User: How does a binder grip a site that is mostly greasy side chains, with few polar groups to fix its position? The target is a Leptospira protein annotated as polyketide cyclase/dehydrase and lipid transport, and the design is a 78-residue minibinder.

Target: MKRIQHEEITKASPTQLWKVYQDVSNWKTWDHEIEESFLKGEFKVGSKGMLKPKGGPKTWFRLMEVKDKELFSDLTNLPLCKLEFRHELIPTNSGTKFVHTVTFSGPLSFLFSRVIGNKIREELPGAMKNLAKLAEAA

Starting design: GDYVLPFPPLSPRYRRLVRAFAERGMSPDDQRLFEALAQAVQVIDDPDAFEGYLRIVAGRLGRRAARFLRRLWREIRA

The two are predicted to dock like this:
Amino acid sequence: MKRIQHEEITKASPTQLWKVYQDVSNWKTWDHEIEESFLKGEFKVGSKGMLKPKGGPKTWFRLMEVKDKELFSDLTNLPLCKLEFRHELIPTNSGTKFVHTVTFSGPLSFLFSRVIGNKIREELPGAMKNLAKLAEAA
Amino acid sequence: GDYVLPFPPLSPRYRRLVRAFAERGMSPDDQRLFEALAQAVQVIDDPDAFEGYLRIVAGRLGRRAARFLRRLWREIRA
């Protein structure tokens, strides 16, 4: 199992951040490696979505955990590897601490963590800073 | 269901060879898995990582499948 984690602190409230997360079709506005994304139906456990990274083909994901304004996660199935993105929101006195955790698990996690994970590790902090700015303006 | 990877597809020629191989003894689910594993071969540059990859393929789909992917990897790298 391989894991990448980054956290940021923002003056935005958990409600402000959650509003941005729920707007799946606009994820490209804060994560500039996304070319296109959408969610089918409501933002709830089991809902399926699509994410097309720049320079890559469309991928499909499913929401696995959804706790309103606290946590959500999505899962993408790769060959013999599961890719999970987990998003946690923790209220603070002056706003929110939010944590993104990317996990590669399964027999080929060592491979996909190298092929995909290096780019994620480089870009995740910037994407999260953009997300904070977007949520603060909401 | 079908695997869609964030990598280019195999050339039409290699895709046909992979499909022809898979049709000779794999279940439909295993055929789909094998095609995705064949596509992923294109992004594995490190020979040691590739040998680890092949051991996993052999365990899941058999040694014949792993030998096919080794040949494919060599041809792509040639």

Advisor: Burying nonpolar surface is generally favorable, but the shapes have to match, and any polar group buried along the way needs a partner. The structures and binding changes here are all computed, not measured. Each mutant is made from the best design so far, called the reference, and compared with it.

User: What does F7W do to the starting design?

Advisor: Binder Phe7 lies in a loop near the N terminus. Its contacts are unknown, because the starting design has no reliable placement on the target. With tryptophan, the modelled interaction stays about the same. The mutant's placement is also uncertain, so it says little about the larger ring.

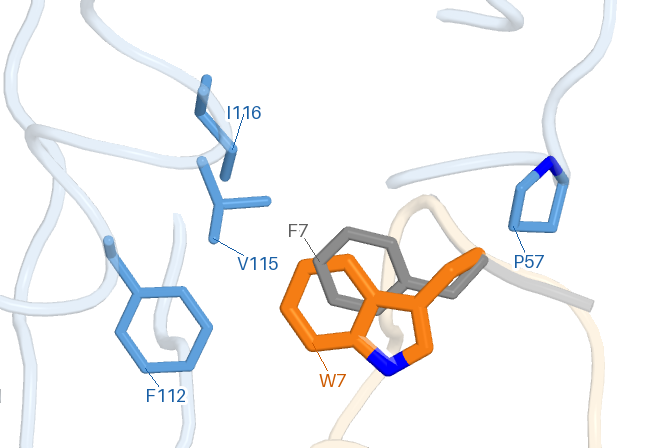
F7W is shown with the old side chain in gray, the new one in orange, and target Pro57, Phe112, Val115 and Ile116 in blue. Each close-up shows one of several predicted models, with close polar atoms joined by dashes; the discussion ignores those that don't recur across predictions.

User: And L37W?

Advisor: Binder Leu37 is in helix 2, with no partners that can yet be assigned. The modelled interaction gets weaker. Tryptophan may be too bulky here, though there is no dependable complex to check that against.

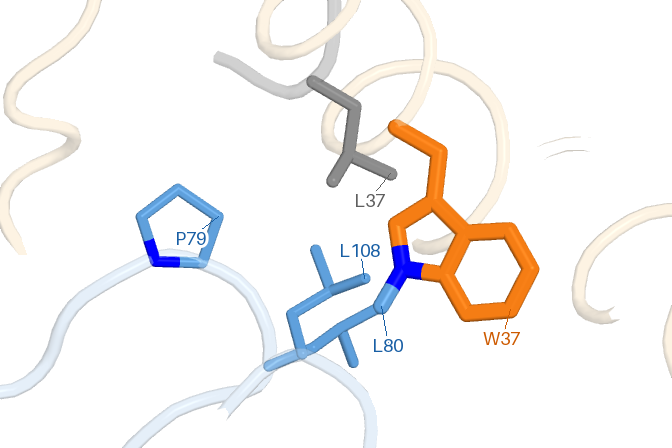
L37W is shown with target Pro79, Leu80 and Leu108.

User: How does R60I fare?

Advisor: This replaces binder Arg60 in helix 3, whose contacts are likewise unknown, with a shorter, uncharged side chain. It weakens the modelled interaction. The binder's position remains unresolved, so contacts offer no explanation.

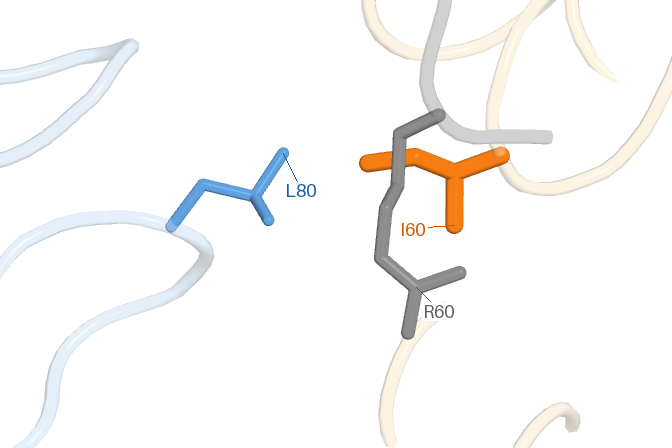
R60I appears with target Leu80.

User: What about L33W?

Advisor: Binder Leu33 is another helix 2 leucine without defined partners. The mutant has a weaker modelled interaction and still no settled placement. The large indole could be hard to accommodate, but that is conjecture.

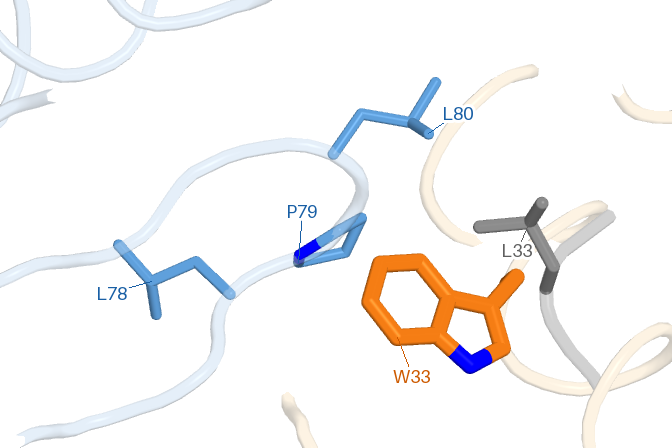
L33W is drawn with target Leu78, Pro79 and Leu80.

User: What happens with V43L?

Advisor: The mutation lengthens binder Val43, late in helix 2, where contacts are also undetermined. The modelled interaction is essentially unchanged and the complex stays ill defined. The starting design remains the reference.

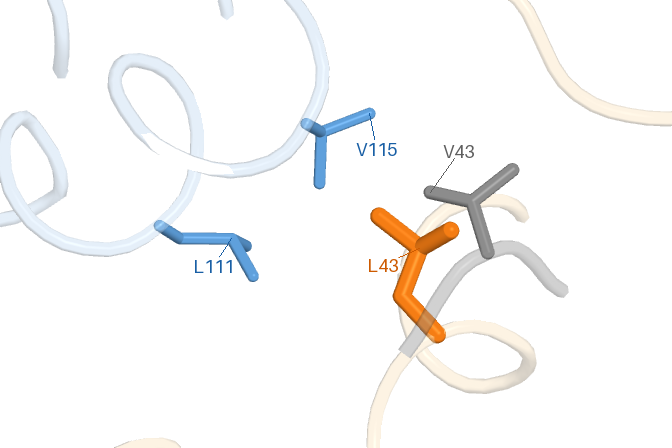
V43L is shown with target Leu111 and Val115.

User: And A49L?

Advisor: Binder Ala49, in helix 3, offers only a methyl group and has no assignable contacts. With leucine, the modelled interaction gets much stronger, and this mutant becomes the reference. The binder now takes a definite position, with Leu49 against target Phe110, Leu111 and Arg114. The longer nonpolar side chain probably fills space along the target helix that alanine hardly reaches.

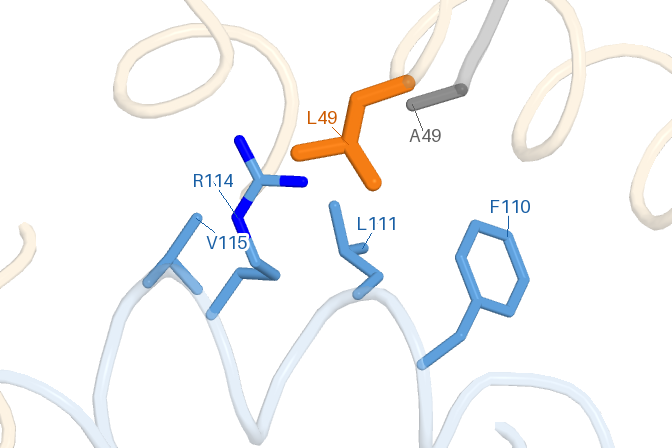
A49L appears with target Phe110, Leu111, Arg114 and Val115.

User: With Leu49 in place, what does F7I do?

Advisor: In this reference, binder Phe7 rests on target Phe112. Isoleucine makes the modelled interaction weaker. It loses that contact and only grazes target Pro57, which suggests that reaching Phe112 takes an aromatic ring. The neutral result for tryptophan is compatible with this, although it comes from a poorly defined complex.

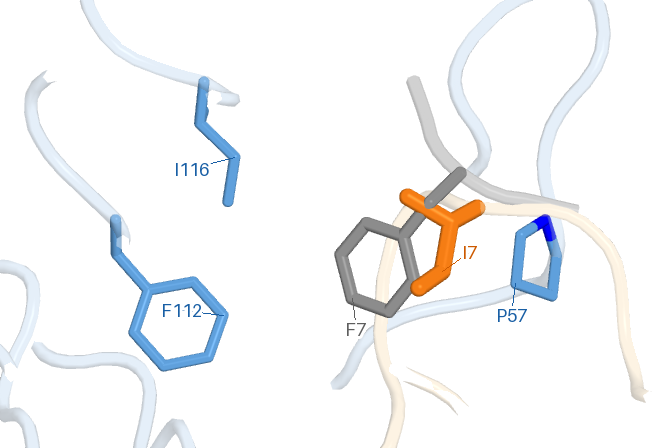
F7I is drawn with target Pro57, Phe112 and Ile116.

User: How about Q39R?

Advisor: Binder Gln39, in helix 2, just brushes target Pro57. The modelled interaction weakens with arginine, which finds no lasting partner on the target. The added charge may be unhelpful, but losing so faint a contact does not clearly explain the result.

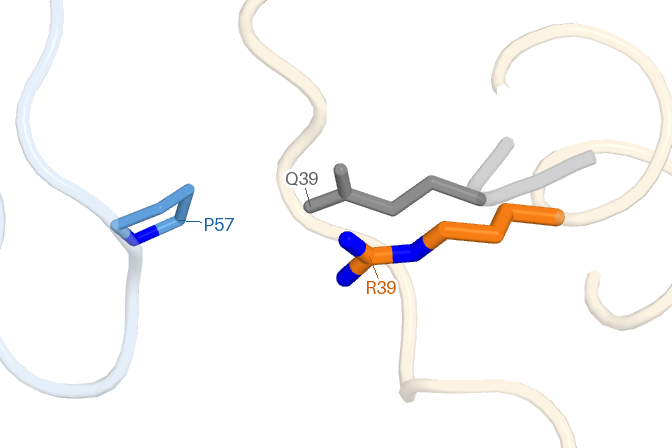
Q39R is shown with target Pro57.

User: What comes of G52Y?

Advisor: Binder Gly52, in helix 3, makes glancing contact with target Phe110. Here the modelled interaction gets much weaker, and the binder can no longer be placed reliably. Glycine probably lets the helix approach the target closely, leaving no room for a tyrosine ring.

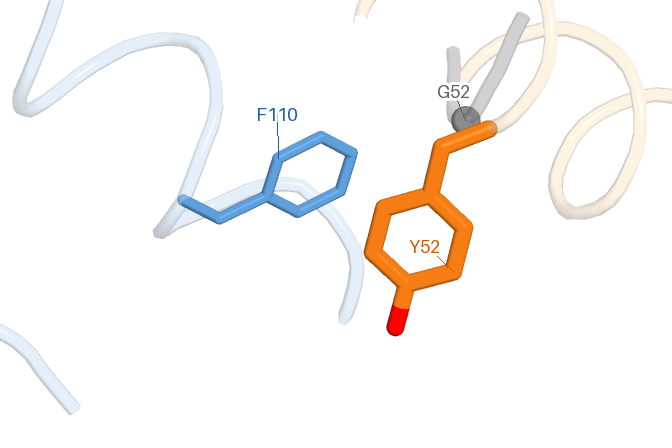
G52Y appears with target Phe110.

User: And A40V?

Advisor: Binder Ala40, in helix 2, sits against target Phe112. Valine strengthens the modelled interaction, so A40V joins A49L in the reference. Val40 keeps the same partner, and binder Leu5 now meets target Phe112 too. The modest extra bulk seems to tighten the nonpolar cluster around that ring.

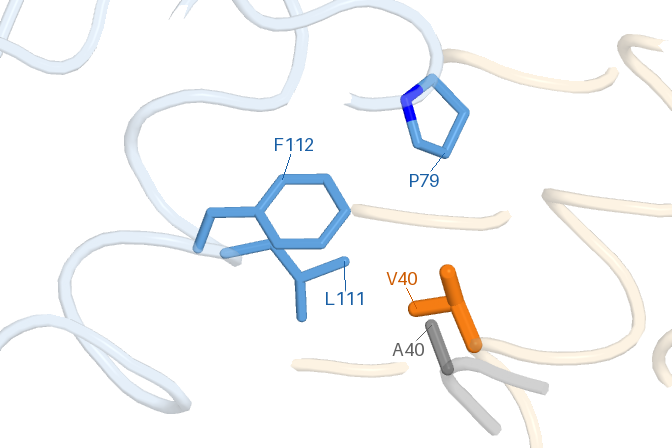
A40V is drawn with target Pro79, Leu111 and Phe112.

User: What does D46E change?

Advisor: Binder Asp46, in the loop between helices 2 and 3, forms a salt bridge with target Arg114. The modelled interaction holds about level, and the reference keeps aspartate. Glutamate makes the same bridge, so the loop apparently accommodates either length of acidic side chain.

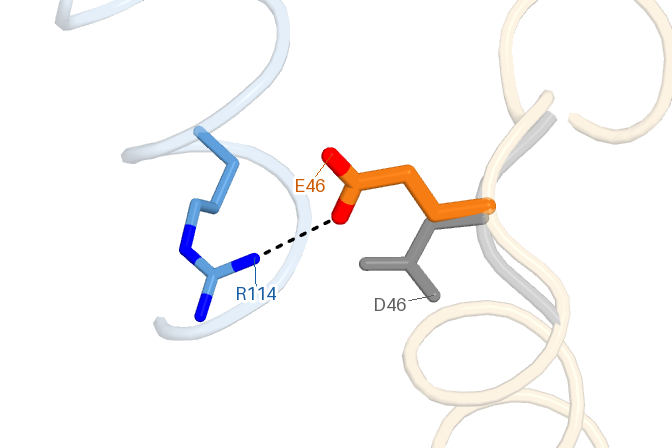
D46E is shown with target Arg114.

User: How does Y53L compare?

Advisor: Binder Tyr53, in helix 3, lies against target Leu108 and Leu111. There is little difference in the modelled interaction, and tyrosine stays. Leucine retains both partners. Elsewhere, binder Val40 gains target Leu111, while binder Leu5 and Arg60 lose target Phe112 and Leu80, respectively. These shifts may offset one another, and the ring itself looks dispensable.

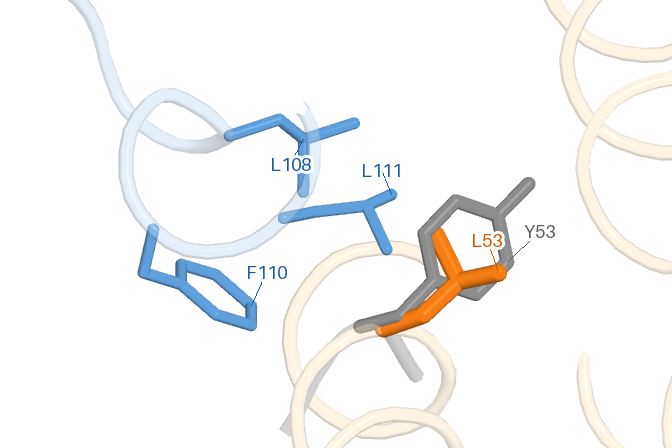
Y53L appears with target Leu108, Phe110 and Leu111.

User: What about R60G?

Advisor: Binder Arg60 leans on target Leu80 in this reference. Removing its side chain leaves the modelled interaction far weaker. Glycine has no persistent target contact, and binder Leu33 also loses Leu80, although binder Ile56 picks up target Phe110. Arginine's long carbon stem probably helps cover Leu80, and glycine may also loosen the helix. A need for reach would fit the earlier loss with isoleucine as well.

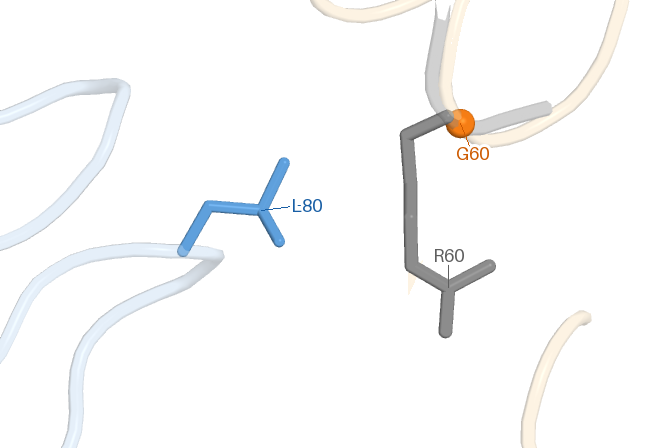
R60G is drawn with target Leu80.

User: What happens with L49A, now that Val40 is present?

Advisor: Binder Leu49 contacts target Phe110, Leu111 and Arg114. Going back to alanine weakens the modelled interaction. Ala49 only skims Phe110 and Arg114 and misses Leu111, supporting the idea that leucine's size matters here.

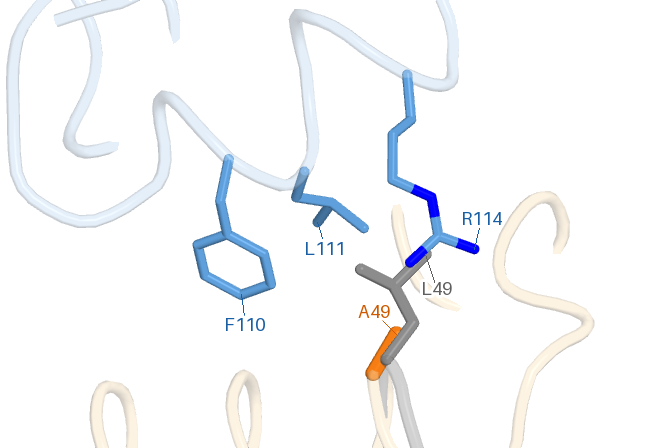
L49A is shown with target Phe110, Leu111 and Arg114.

User: And L37Y?

Advisor: Binder Leu37 nestles against Pro79 and Leu80 in a target loop. The modelled interaction becomes much weaker, and the complex loses its defined arrangement. Since tryptophan is also unfavorable here, the space likely suits a compact aliphatic side chain better than a large aromatic one.

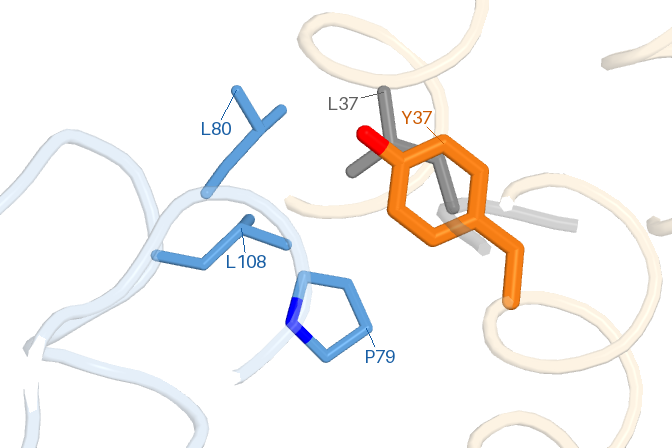
L37Y appears with target Pro79, Leu80 and Leu108.

User: What does V4S do?

Advisor: Binder Val4, in the N-terminal loop, presses on Thr59 and Trp60 of a target strand. Serine makes the modelled interaction much stronger, and V4S is carried forward with A40V and A49L.

Ser4 still touches target Thr59 and now hydrogen bonds to the backbone of target Trp60, while its own backbone bonds to that of target Asn77. Binder Asp2 gains a backbone hydrogen bond to Asn77, binder Tyr3 settles against the same residue, and binder Ile56 meets target Phe110. A small polar side chain probably lets the loop lie close enough to pair with the target's backbone, where valine's side chain cannot hydrogen bond.

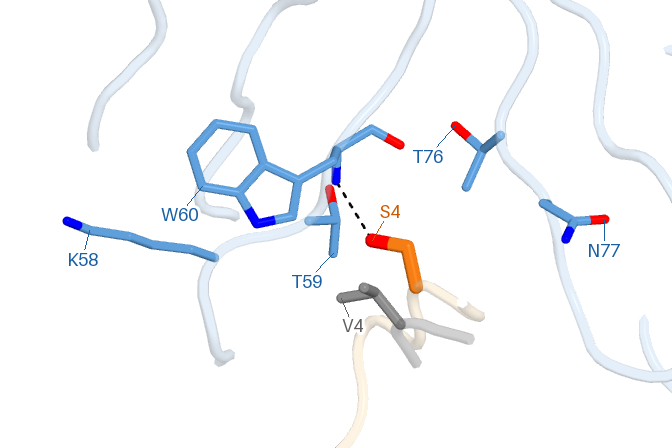
V4S is drawn with target Lys58, Thr59, Trp60, Thr76 and Asn77.

User: How does Y53M fare?

Advisor: Binder Tyr53 still contacts target Leu108 and Leu111. Methionine leaves the modelled interaction roughly where it is, so the reference stands. Met53 keeps only Leu111, binder Phe7 gains target Val115, and binder Ile56 loses target Phe110. Together with Y53L, this suggests that the position accepts various sizeable hydrophobic side chains.

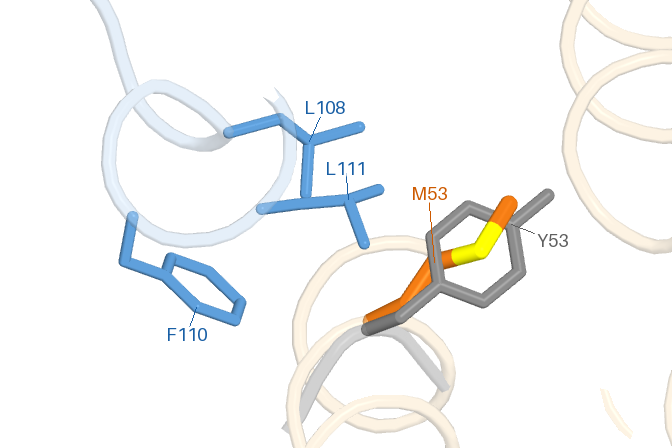
Y53M is shown with target Leu108, Phe110 and Leu111.

User: And Y3H?

Advisor: Binder Tyr3, in the N-terminal loop, lies across target Asn77, Leu78 and Pro79. With histidine, the modelled interaction gets weaker. His3 keeps Leu78 and Pro79 but loses Asn77, and the backbone hydrogen bond from binder Asp2 to that residue also disappears. The larger tyrosine ring may help hold this segment in position for bonding.

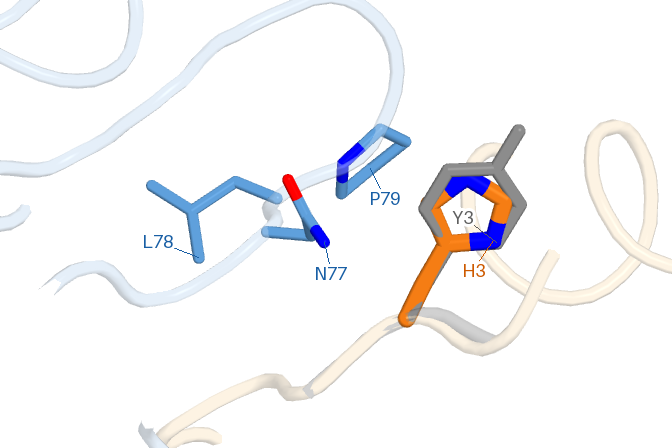
Y3H appears with target Asn77, Leu78 and Pro79.

User: Which design ranks highest overall?

Advisor: It is the one carrying V4S, A40V and A49L. Its modelled interaction is much stronger than that of the starting design, and its interface is predicted with confidence.

Final design: GDYSLPFPPLSPRYRRLVRAFAERGMSPDDQRLFEALAQVVQVIDDPDLFEGYLRIVAGRLGRRAARFLRRLWREIRA

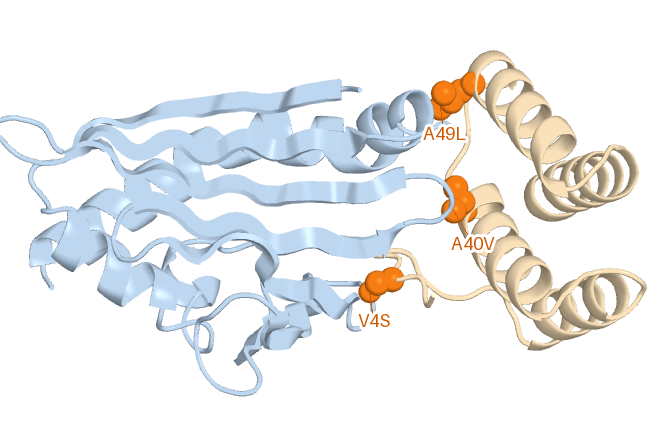
The whole final complex is shown with the target in pale blue, the binder in pale orange, and the side chains changed by V4S, A40V and A49L as orange spheres.

User: So what does this target want from a binder?

Advisor: The predictions favor closely fitted nonpolar contact, bordered by hydrogen bonds. Against the target helix from Phe110 to Ile116, they prefer leucine to alanine at binder position 49, valine to alanine at 40, and an aromatic ring at 7. Binder Leu5, Pro6, Val43, Ile44 and Ile56 extend that surface. Position 53 accepts tyrosine, leucine or methionine, and either aspartate or glutamate at 46 pairs with target Arg114.

Around target Pro79 and Leu80, they favor leucines at binder positions 33 and 37 and the long arginine at 60. Beside target Trp60 and Asn77, they favor a small hydrogen-bonding serine at binder position 4, with tyrosine at 3.

On the binder, the predictions argue against large aromatics at 33, 37 and 52, arginine at 39, and the smaller replacements tried at 3, 7, 49 and 60. Added bulk appears to help only where there is room for it, and next to the target's available backbone groups, a hydrogen-bonding partner is expected to serve better than more nonpolar surface.